Target, a plasmid stabilization protein from Bacteroidota: MNFETSRQFDKMIFKIKDQSVKIRLKKIILRIAEAKNLNEIPNLTPIVGHPNYYRIKFGDYRVGISLEEDTIWFLYFGKRDESTYKKFP

Starting binder, a 119-residue nanobody (VHH): EVQLVESGGGLVQPGGSLRLSCAASGRSISSYIMGWFRQAPGQEREFVALIFWSGALTDYSDSAKGRFTISRDNAKNTVYLQMNSLKPEDTGVYFCAALRLRMGGSWYWGQGTQVTVSS

This is the structural model for those sequences.
Amino acid sequence: MNFETSRQFDKMIFKIKDQSVKIRLKKIILRIAEAKNLNEIPNLTPIVGHPNYYRIKFGDYRVGISLEEDTIWFLYFGKRDESTYKKFP
Amino acid sequence: EVQLVESGGGLVQPGGSLRLSCAASGRSISSYIMGWFRQAPGQEREFVALIFWSGALTDYSDSAKGRFTISRDNAKNTVYLQMNSLKPEDTGVYFCAALRLRMGGSWYWGQGTQVTVSS
């Protein structure tokens, strides 16, 4: 299963200044790269009303993904309650 | 697939500096997590530094923190390791590595470049 990142996701992670947030995000990305399937990804929850969209939670932050065929799209990174304004889903 | 060629190794005195380069070909490194690993004789290959596709996220081993800096230039398809304040224990073969962004992805390795820190 391949990974792709949206331009908006890349911009969001570029803005991260908090070192602890960066450390946890790196671990999440590497865990996803090591996982054989979605069930091995901790704190992954489906988004109600939006098939194929998922949220990964850590502290006050969320990573938003979509699963399309054989590809995981990284679409969103931000604090909880910000996803609605950032077009996610 | 991606091919990696390291350069910039050599003999340097303790306290000196070296800049390693890793030229990639075959594929753009913009879709890879890139890294540097090293291996001393009789030892397992050990992690030195990692840089994510955007360059916004980096990681270092405890021995590299504060002395080494990893960087990437995706337009030149090249990764660098700036090594300062070198110590004899930094001696070894330094390998460039690439991890493709996918579930169950494999590491791709260069042939290595020798770094020797000795008086």

The site combined a helical face of the target, including F14, K26, I29, L30 and A33, with its N-terminal strand around F3. Numbering is sequential along each chain rather than by an antibody scheme, and residues are the binder's unless marked as the target's.

At the start, CDR2 covered the helices with F52, W53, A56 and L57, while D59 formed a salt bridge with target K26. CDR3 made backbone hydrogen bonds to target M1, F3 and A33, and M103 lay in a mostly hydrophobic patch. All structures came from modelling, and the effects on binding were computed from them, not measured.

## Trial 1: R102G

The predicted binding outlook for R102G was likely neutral. Both arginine and glycine only grazed the target's N-terminus. The backbone hydrogen bond to target A33 passed from G104 to G105, and M103 lost its bond to target M1 and its packing against target F3. The starting sequence remained the working design.

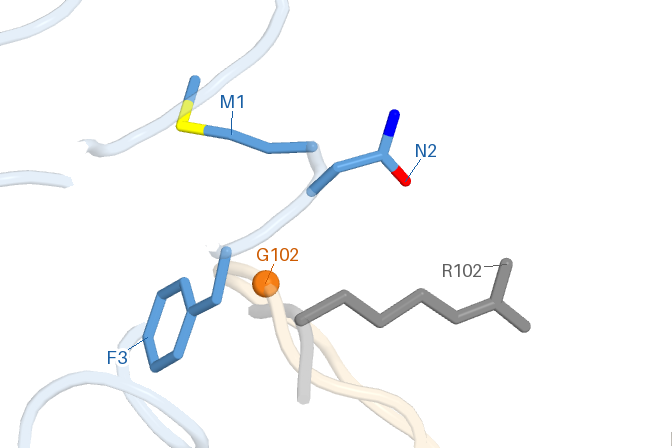
R102G beside target M1, N2 and F3, with the old side chain gray, the new residue orange and the target's residues blue. Each close-up shows one of several predicted models, with close polar atoms joined by dashes; only those that persist from model to model count as bonds in the text.

## Trial 2: I33Q, F52P, D59S

Seemingly, the I33Q, F52P, D59S variant had far lower predicted affinity than the working design, and it was dropped. It could not be placed reliably. F52 had rested on target K26, I29 and L30, and D59 had paired with that lysine. Losing both ring and charge was a plausible cause, though no change was isolated.

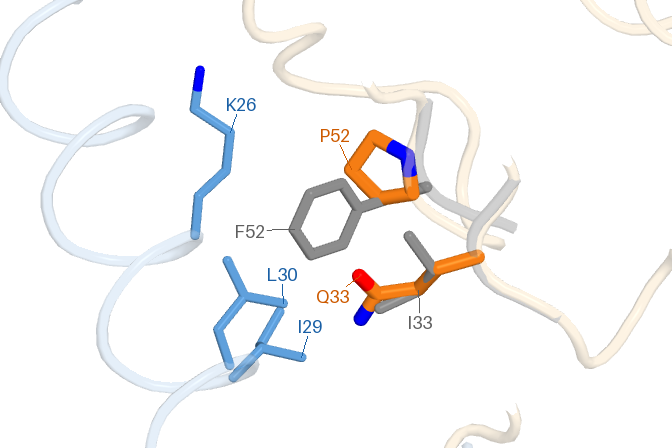
I33Q and F52P laid onto the earlier pose, near target K26, I29 and L30.

## Trial 3: L101M

The modelled outcome of L101M for engagement of the target was an improvement. Methionine kept this CDR3 position's packing and backbone hydrogen bond with target F3, and G105 gained a backbone bond to target A33. The flexible, unbranched side chain may have let the loop settle more closely. L101M joined the working design.

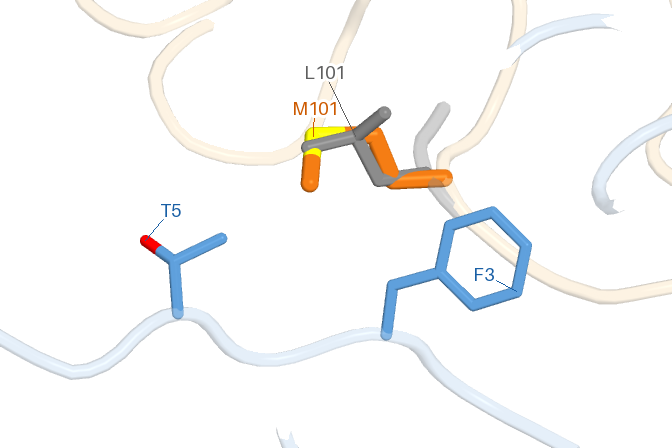
L101M beside target F3 and T5.

## Trial 4: M101I

For M101I, the computed binding outlook was likely negative. Isoleucine touched target F74 but gave up the packing and backbone bond with target F3, and M103 lost its bond to target M1. New contacts from W53 and S54 apparently did not compensate. Branching next to the backbone may have disturbed the pairing with the target strand, and methionine stayed.

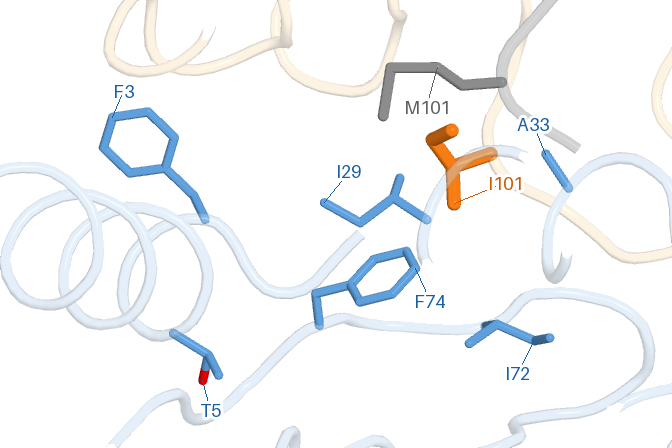
M101I among target F3, I29, A33 and F74.

## Trial 5: L99I, M101I, G104Y

With L99I, M101I and G104Y, predicted affinity appeared far lower than the working design's. No dependable pose emerged, and the set was discarded. It repeated the unfavorable M101I and put a large ring at G104, whose backbone had bonded to target A33 and A35, where room was probably scarce.

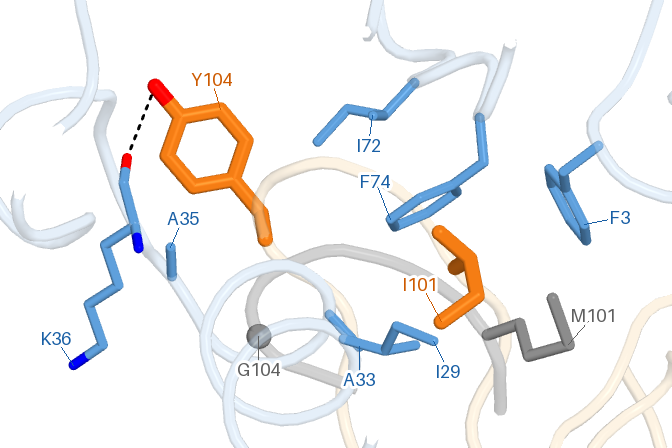
M101I and G104Y with target F3, A33, A35 and F74.

## Trial 6: A56S, R102K, M103G

The predicted outcome of A56S, R102K and M103G for target engagement was a large loss. The binder's placement became uncertain, and none was kept. A56 had touched target F14, while M103 had reached target M1, F3, A35, N37, L38 and I72. Glycine would leave that patch uncovered, a likely but unisolated contributor.

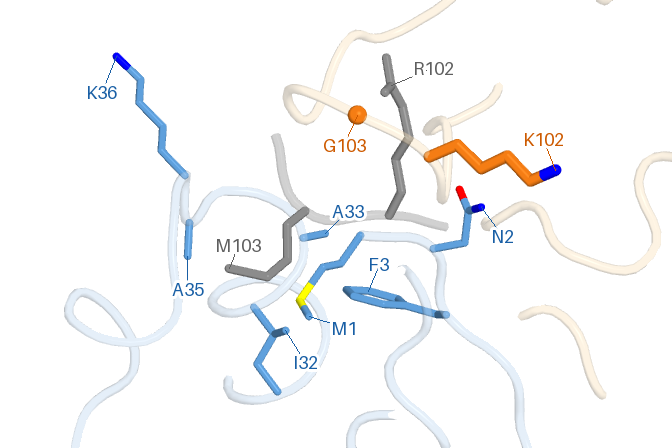
M103G and R102K laid onto the earlier pose, near target M1, F3 and A35.

## Trial 7: R100H

R100H had a likely negative binding outlook in the model and was set aside. This CDR3 arginine had held no lasting contact, and histidine only brushed target N2 and A33. In CDR2, A56 lost its packing against target F14. The local contacts did not explain the decline.

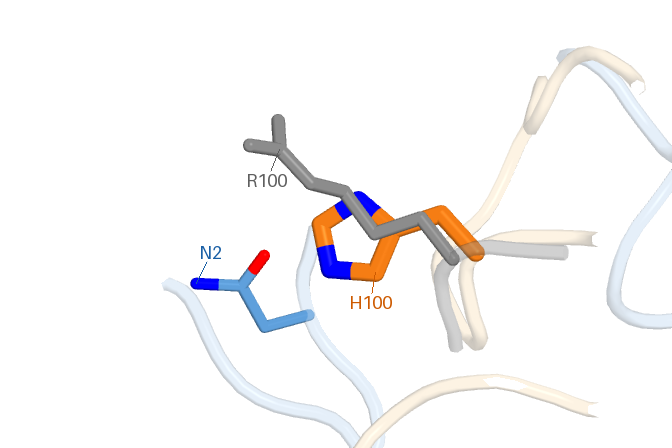
R100H beside target N2.

## Trial 8: F52L, R102K, G104S, G105S

The F52L, R102K, G104S, G105S variant's computed affinity seemed lower than that of the working design, which stood. Both serines preserved the glycines' backbone bonds, and lysine stayed as peripheral as arginine. L52, however, kept only target I29, losing target K26 and L30. T58 also lost its bond to target K26, although L50 gained contact there. Thinner coverage of the helix may have been the cost.

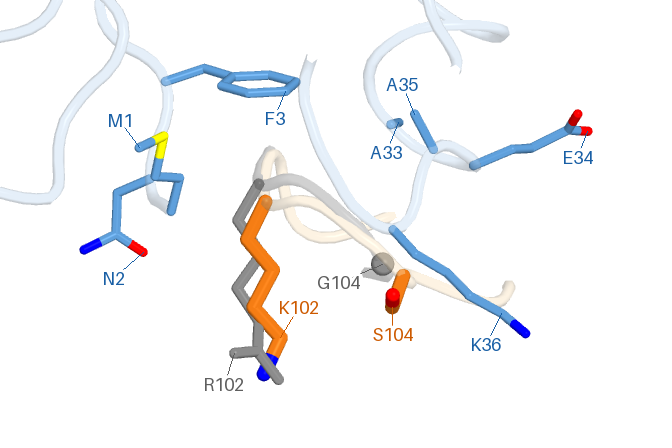
G104S and R102K with target M1, F3, A33 and A35.

## Trial 9: A56Y

The expected outcome of A56Y for target engagement was essentially no change, so it was not adopted here. Alanine had touched only target F14. Tyrosine spread over target I13, F14 and K22, hydrogen-bonding to that lysine and to the backbone of target F14 and I16. The contacts did not explain why this wider reach brought no gain.

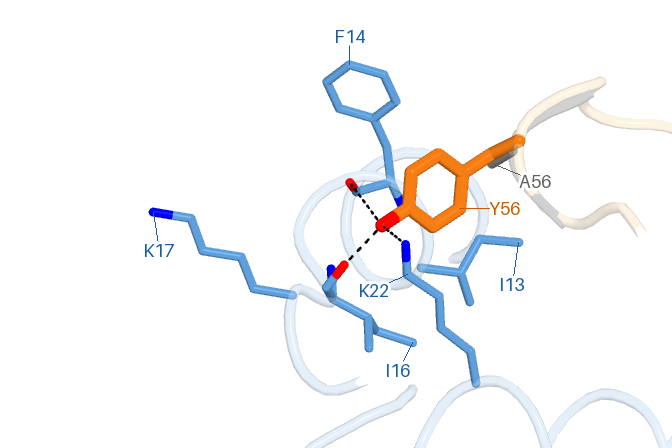
A56Y among target I13, F14, I16 and K22.

## Trial 10: L57F, L99F, R102E, G104S

The predicted binding outlook for L57F, L99F, R102E and G104S was strongly negative. The variant found no convincing pose and was dropped. L57 had fitted against target K22, L25 and K26, and L99 had skimmed target L30 and A33. Rigid rings may have crowded this helix, though the charge reversal at 102 could also have mattered.

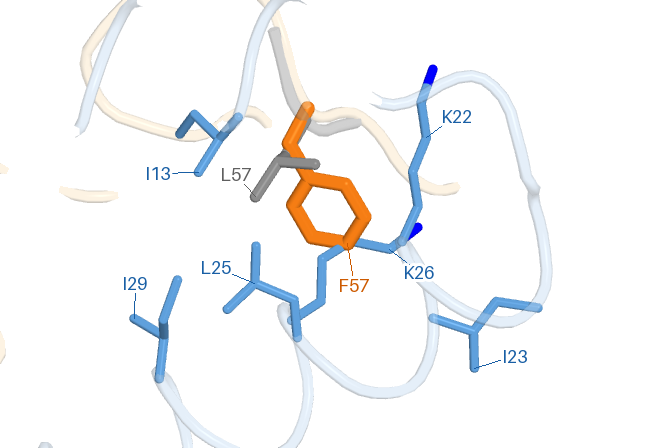
L57F laid onto the earlier pose, near target K22, L25 and K26.

## Trial 11: R102G

Seemingly, R102G now lowered predicted affinity relative to the working design, and arginine stayed. Position 102 again made only glancing contact. W53 and R100 gained hydrogen bonds to target T5 and N2, respectively, and M101 reached target I29, so the contacts did not account for the loss. The same change had been neutral beside L101, suggesting that its effect depended on its neighbor.

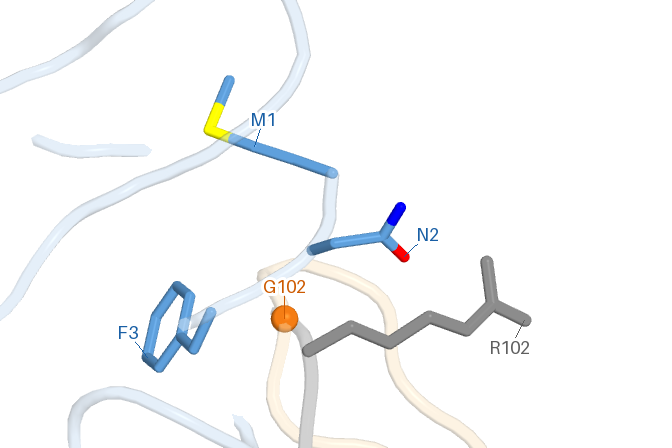
R102G with target M1, N2 and F3.

## Trial 12: I33Y, W53I, R102W, G105M

The computed outcome of I33Y, W53I, R102W and G105M for engagement was a large loss. No reliable complex was obtained, and nothing was carried forward. W53 had lain against target T5 and I29 and hydrogen-bonded to target D10, a bond isoleucine's side chain cannot make. Added bulk at the other positions may have compounded this.

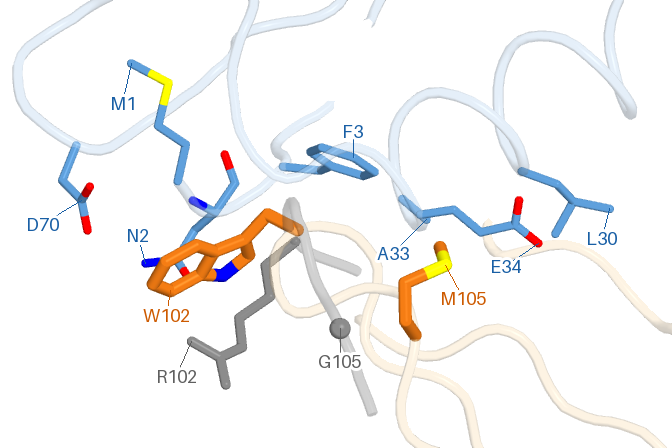
G105M and R102W laid onto the earlier pose, near target M1, F3, A33 and E34.

## Trial 13: S31H, A56Y, L99I, M103L

For S31H, A56Y, L99I and M103L, the modelled binding outlook was likely positive. The pose shifted. In CDR1, where serine had made no lasting contact, H31 met target T71 and W73 and bonded to the backbone of target I72. Y56 touched target D10 as well as F14, and I99 settled on target A33 and E34, where leucine had made little contact.

L103 stayed on target A35, N37, L38 and I72, but traded target M1 and F3 for target L67 and a backbone bond to target D70. M101 also left target F3. The gain could not be assigned to any one change, and all four entered the working design.

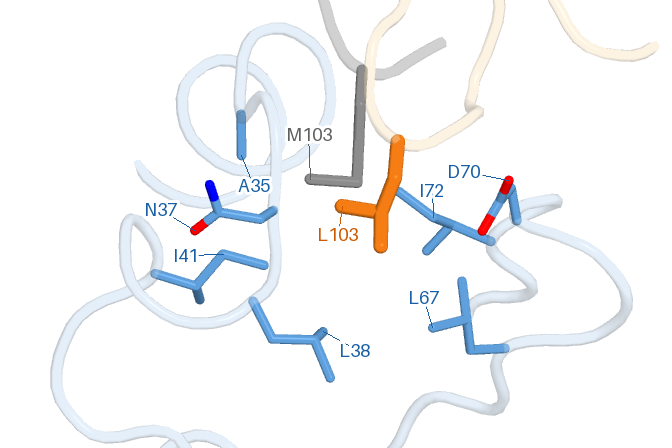
M103L among target A35, N37, L38, L67, D70 and I72.

## Trial 14: M101W, R102H, W107I

The M101W, R102H, W107I variant's predicted affinity appeared far below the working design's. Its pose was unresolved, and it was discarded. M101 had sat against target A33 and F74 with a backbone bond to target I72, and R102 had leaned on target D70. Tryptophan may have been too large at 101, while I107 could not reproduce W107's hydrogen bond to target E34.

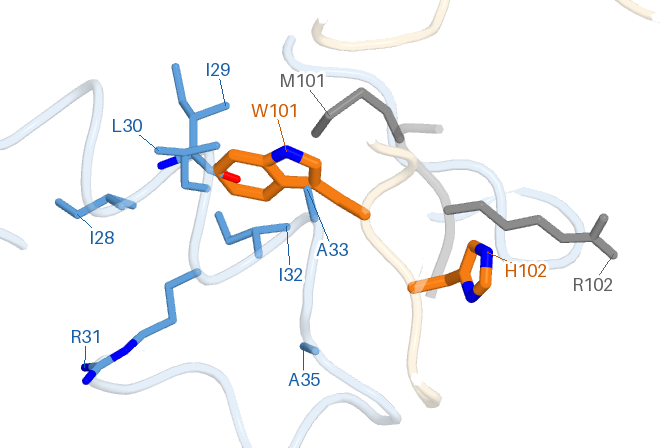
M101W and R102H laid onto the earlier pose, near target I29, I32 and A33.

## Trial 15: Y56T, I99F, W107Y

The modelled outcome of Y56T, I99F and W107Y for engagement was a large loss, with no trustworthy pose, and none was kept. The changes affected Y56's packing against target D10 and F14, I99's against target A33 and E34, and W107's bond to that glutamate. As in trial 10, phenylalanine at 99 accompanied a steep decline without being isolated.

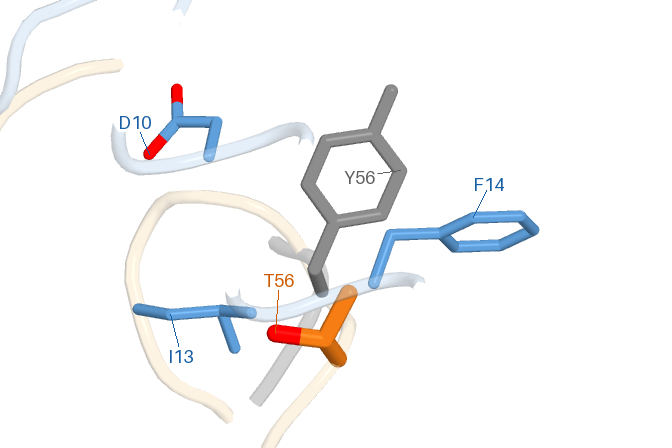
Y56T beside target D10, I13 and F14.

## Trial 16: F52I, L103M, G105N

The computed binding outlook for F52I, L103M and G105N was strongly negative. The variant could not be positioned with confidence and was dropped. Methionine at 103 had suited earlier designs, so the likelier causes were removing F52's ring from target K26, I29 and L30, or adding a side chain where G105 passed target A33.

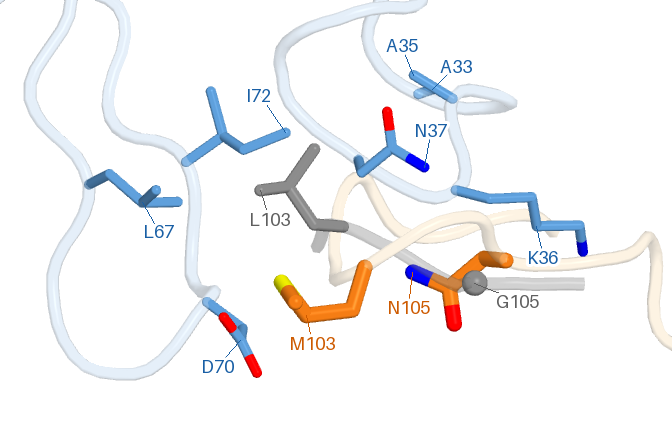
L103M and G105N laid onto the earlier pose, near target A33, A35, L67 and I72.

## Trial 17: S54T, L57T, R102S, G105L

With S54T, L57T, R102S and G105L, expected affinity seemed far lower, and the working design stood. No clear binding mode emerged. S54 had contacted target D10, L57 target I13 and K26, and R102 target D70. Shortening L57 may have weakened hydrophobic packing, and leucine at 105 may have crowded target A33.

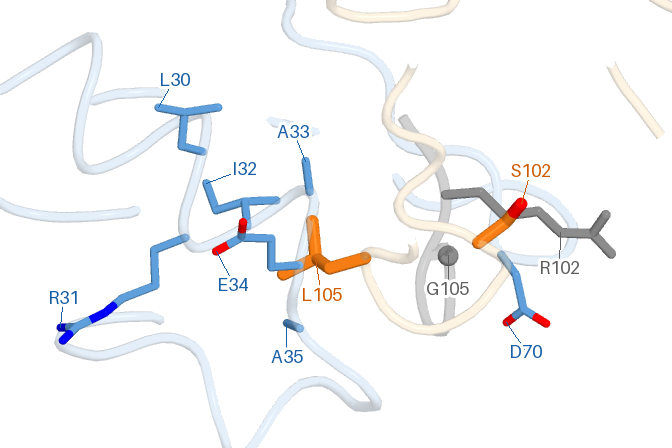
R102S and G105L laid onto the earlier pose, near target A33, E34 and D70.

## Trial 18: R100H, R102G, S106E

The predicted outcome of R100H, R102G and S106E for target engagement was an improvement, and all three were kept. Position 102 left target D70 and made a backbone bond to target M1. H31 moved from target T71, I72 and W73 to pack against target F3 and bond to its backbone, and W53 reached the same residue. H100 made only light contact, and neither serine nor glutamate at 106 held any.

R100H and R102G had each been unfavorable alone on the trial 3 design. Their combination, S106E or the changes from trial 13 may have made the difference.

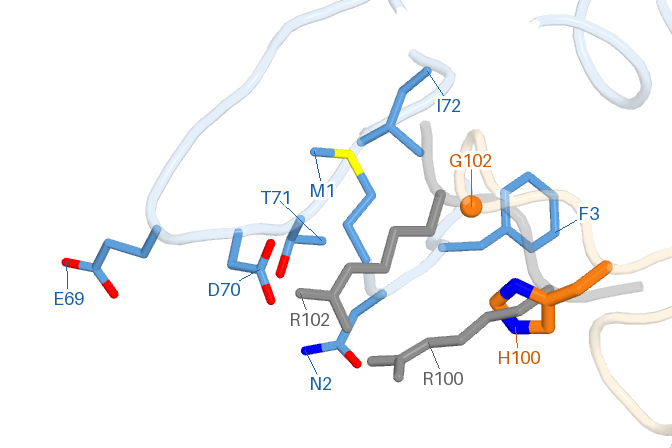
R102G and R100H with target M1, N2, F3 and D70.

## The final design

The trial 18 design was the best overall: EVQLVESGGGLVQPGGSLRLSCAASGRSISHYIMGWFRQAPGQEREFVALIFWSGYLTDYSDSAKGRFTISRDNAKNTVYLQMNSLKPEDTGVYFCAAIHMGLGGEWYWGQGTQVTVSS

It carried S31H, A56Y, L99I, R100H, L101M, R102G, M103L and S106E. Its predicted binding was far better than the starting design's, and its interface was modelled with confidence.

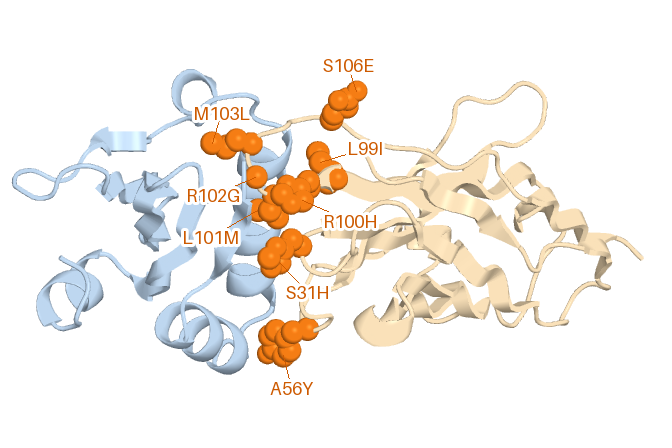
The whole final complex, with the target pale blue, the binder pale orange and side chains that differ from the start as orange spheres.

## What the predictions favored

On the target's helices, the predictions favored broad hydrophobic cover with polar contacts alongside. Aromatic F52 and W53 shared target I29, L57 lay along target K22 and K26, and I99 covered target A33 and E34. Acidic D59 paired with target K26, and W107 bonded to target E34. Position 56 accepted alanine or tyrosine.

Toward the target's N-terminus, they favored flexible methionine at 101, the only change to help alone, and an aliphatic side chain at 103 against target A35 and I72. H31 and G102 supplied hydrogen bonds to the target backbone, but were favored only within combinations. Glycine at 105 bonded to target A33, as serine also could.

The predictions argued against isoleucine at 101. Less certainly, because these changes came in groups, they disfavored removing the rings at 52 and 53, stripping the side chain from 103, and placing bulky residues at 99, 101, 104 or 105.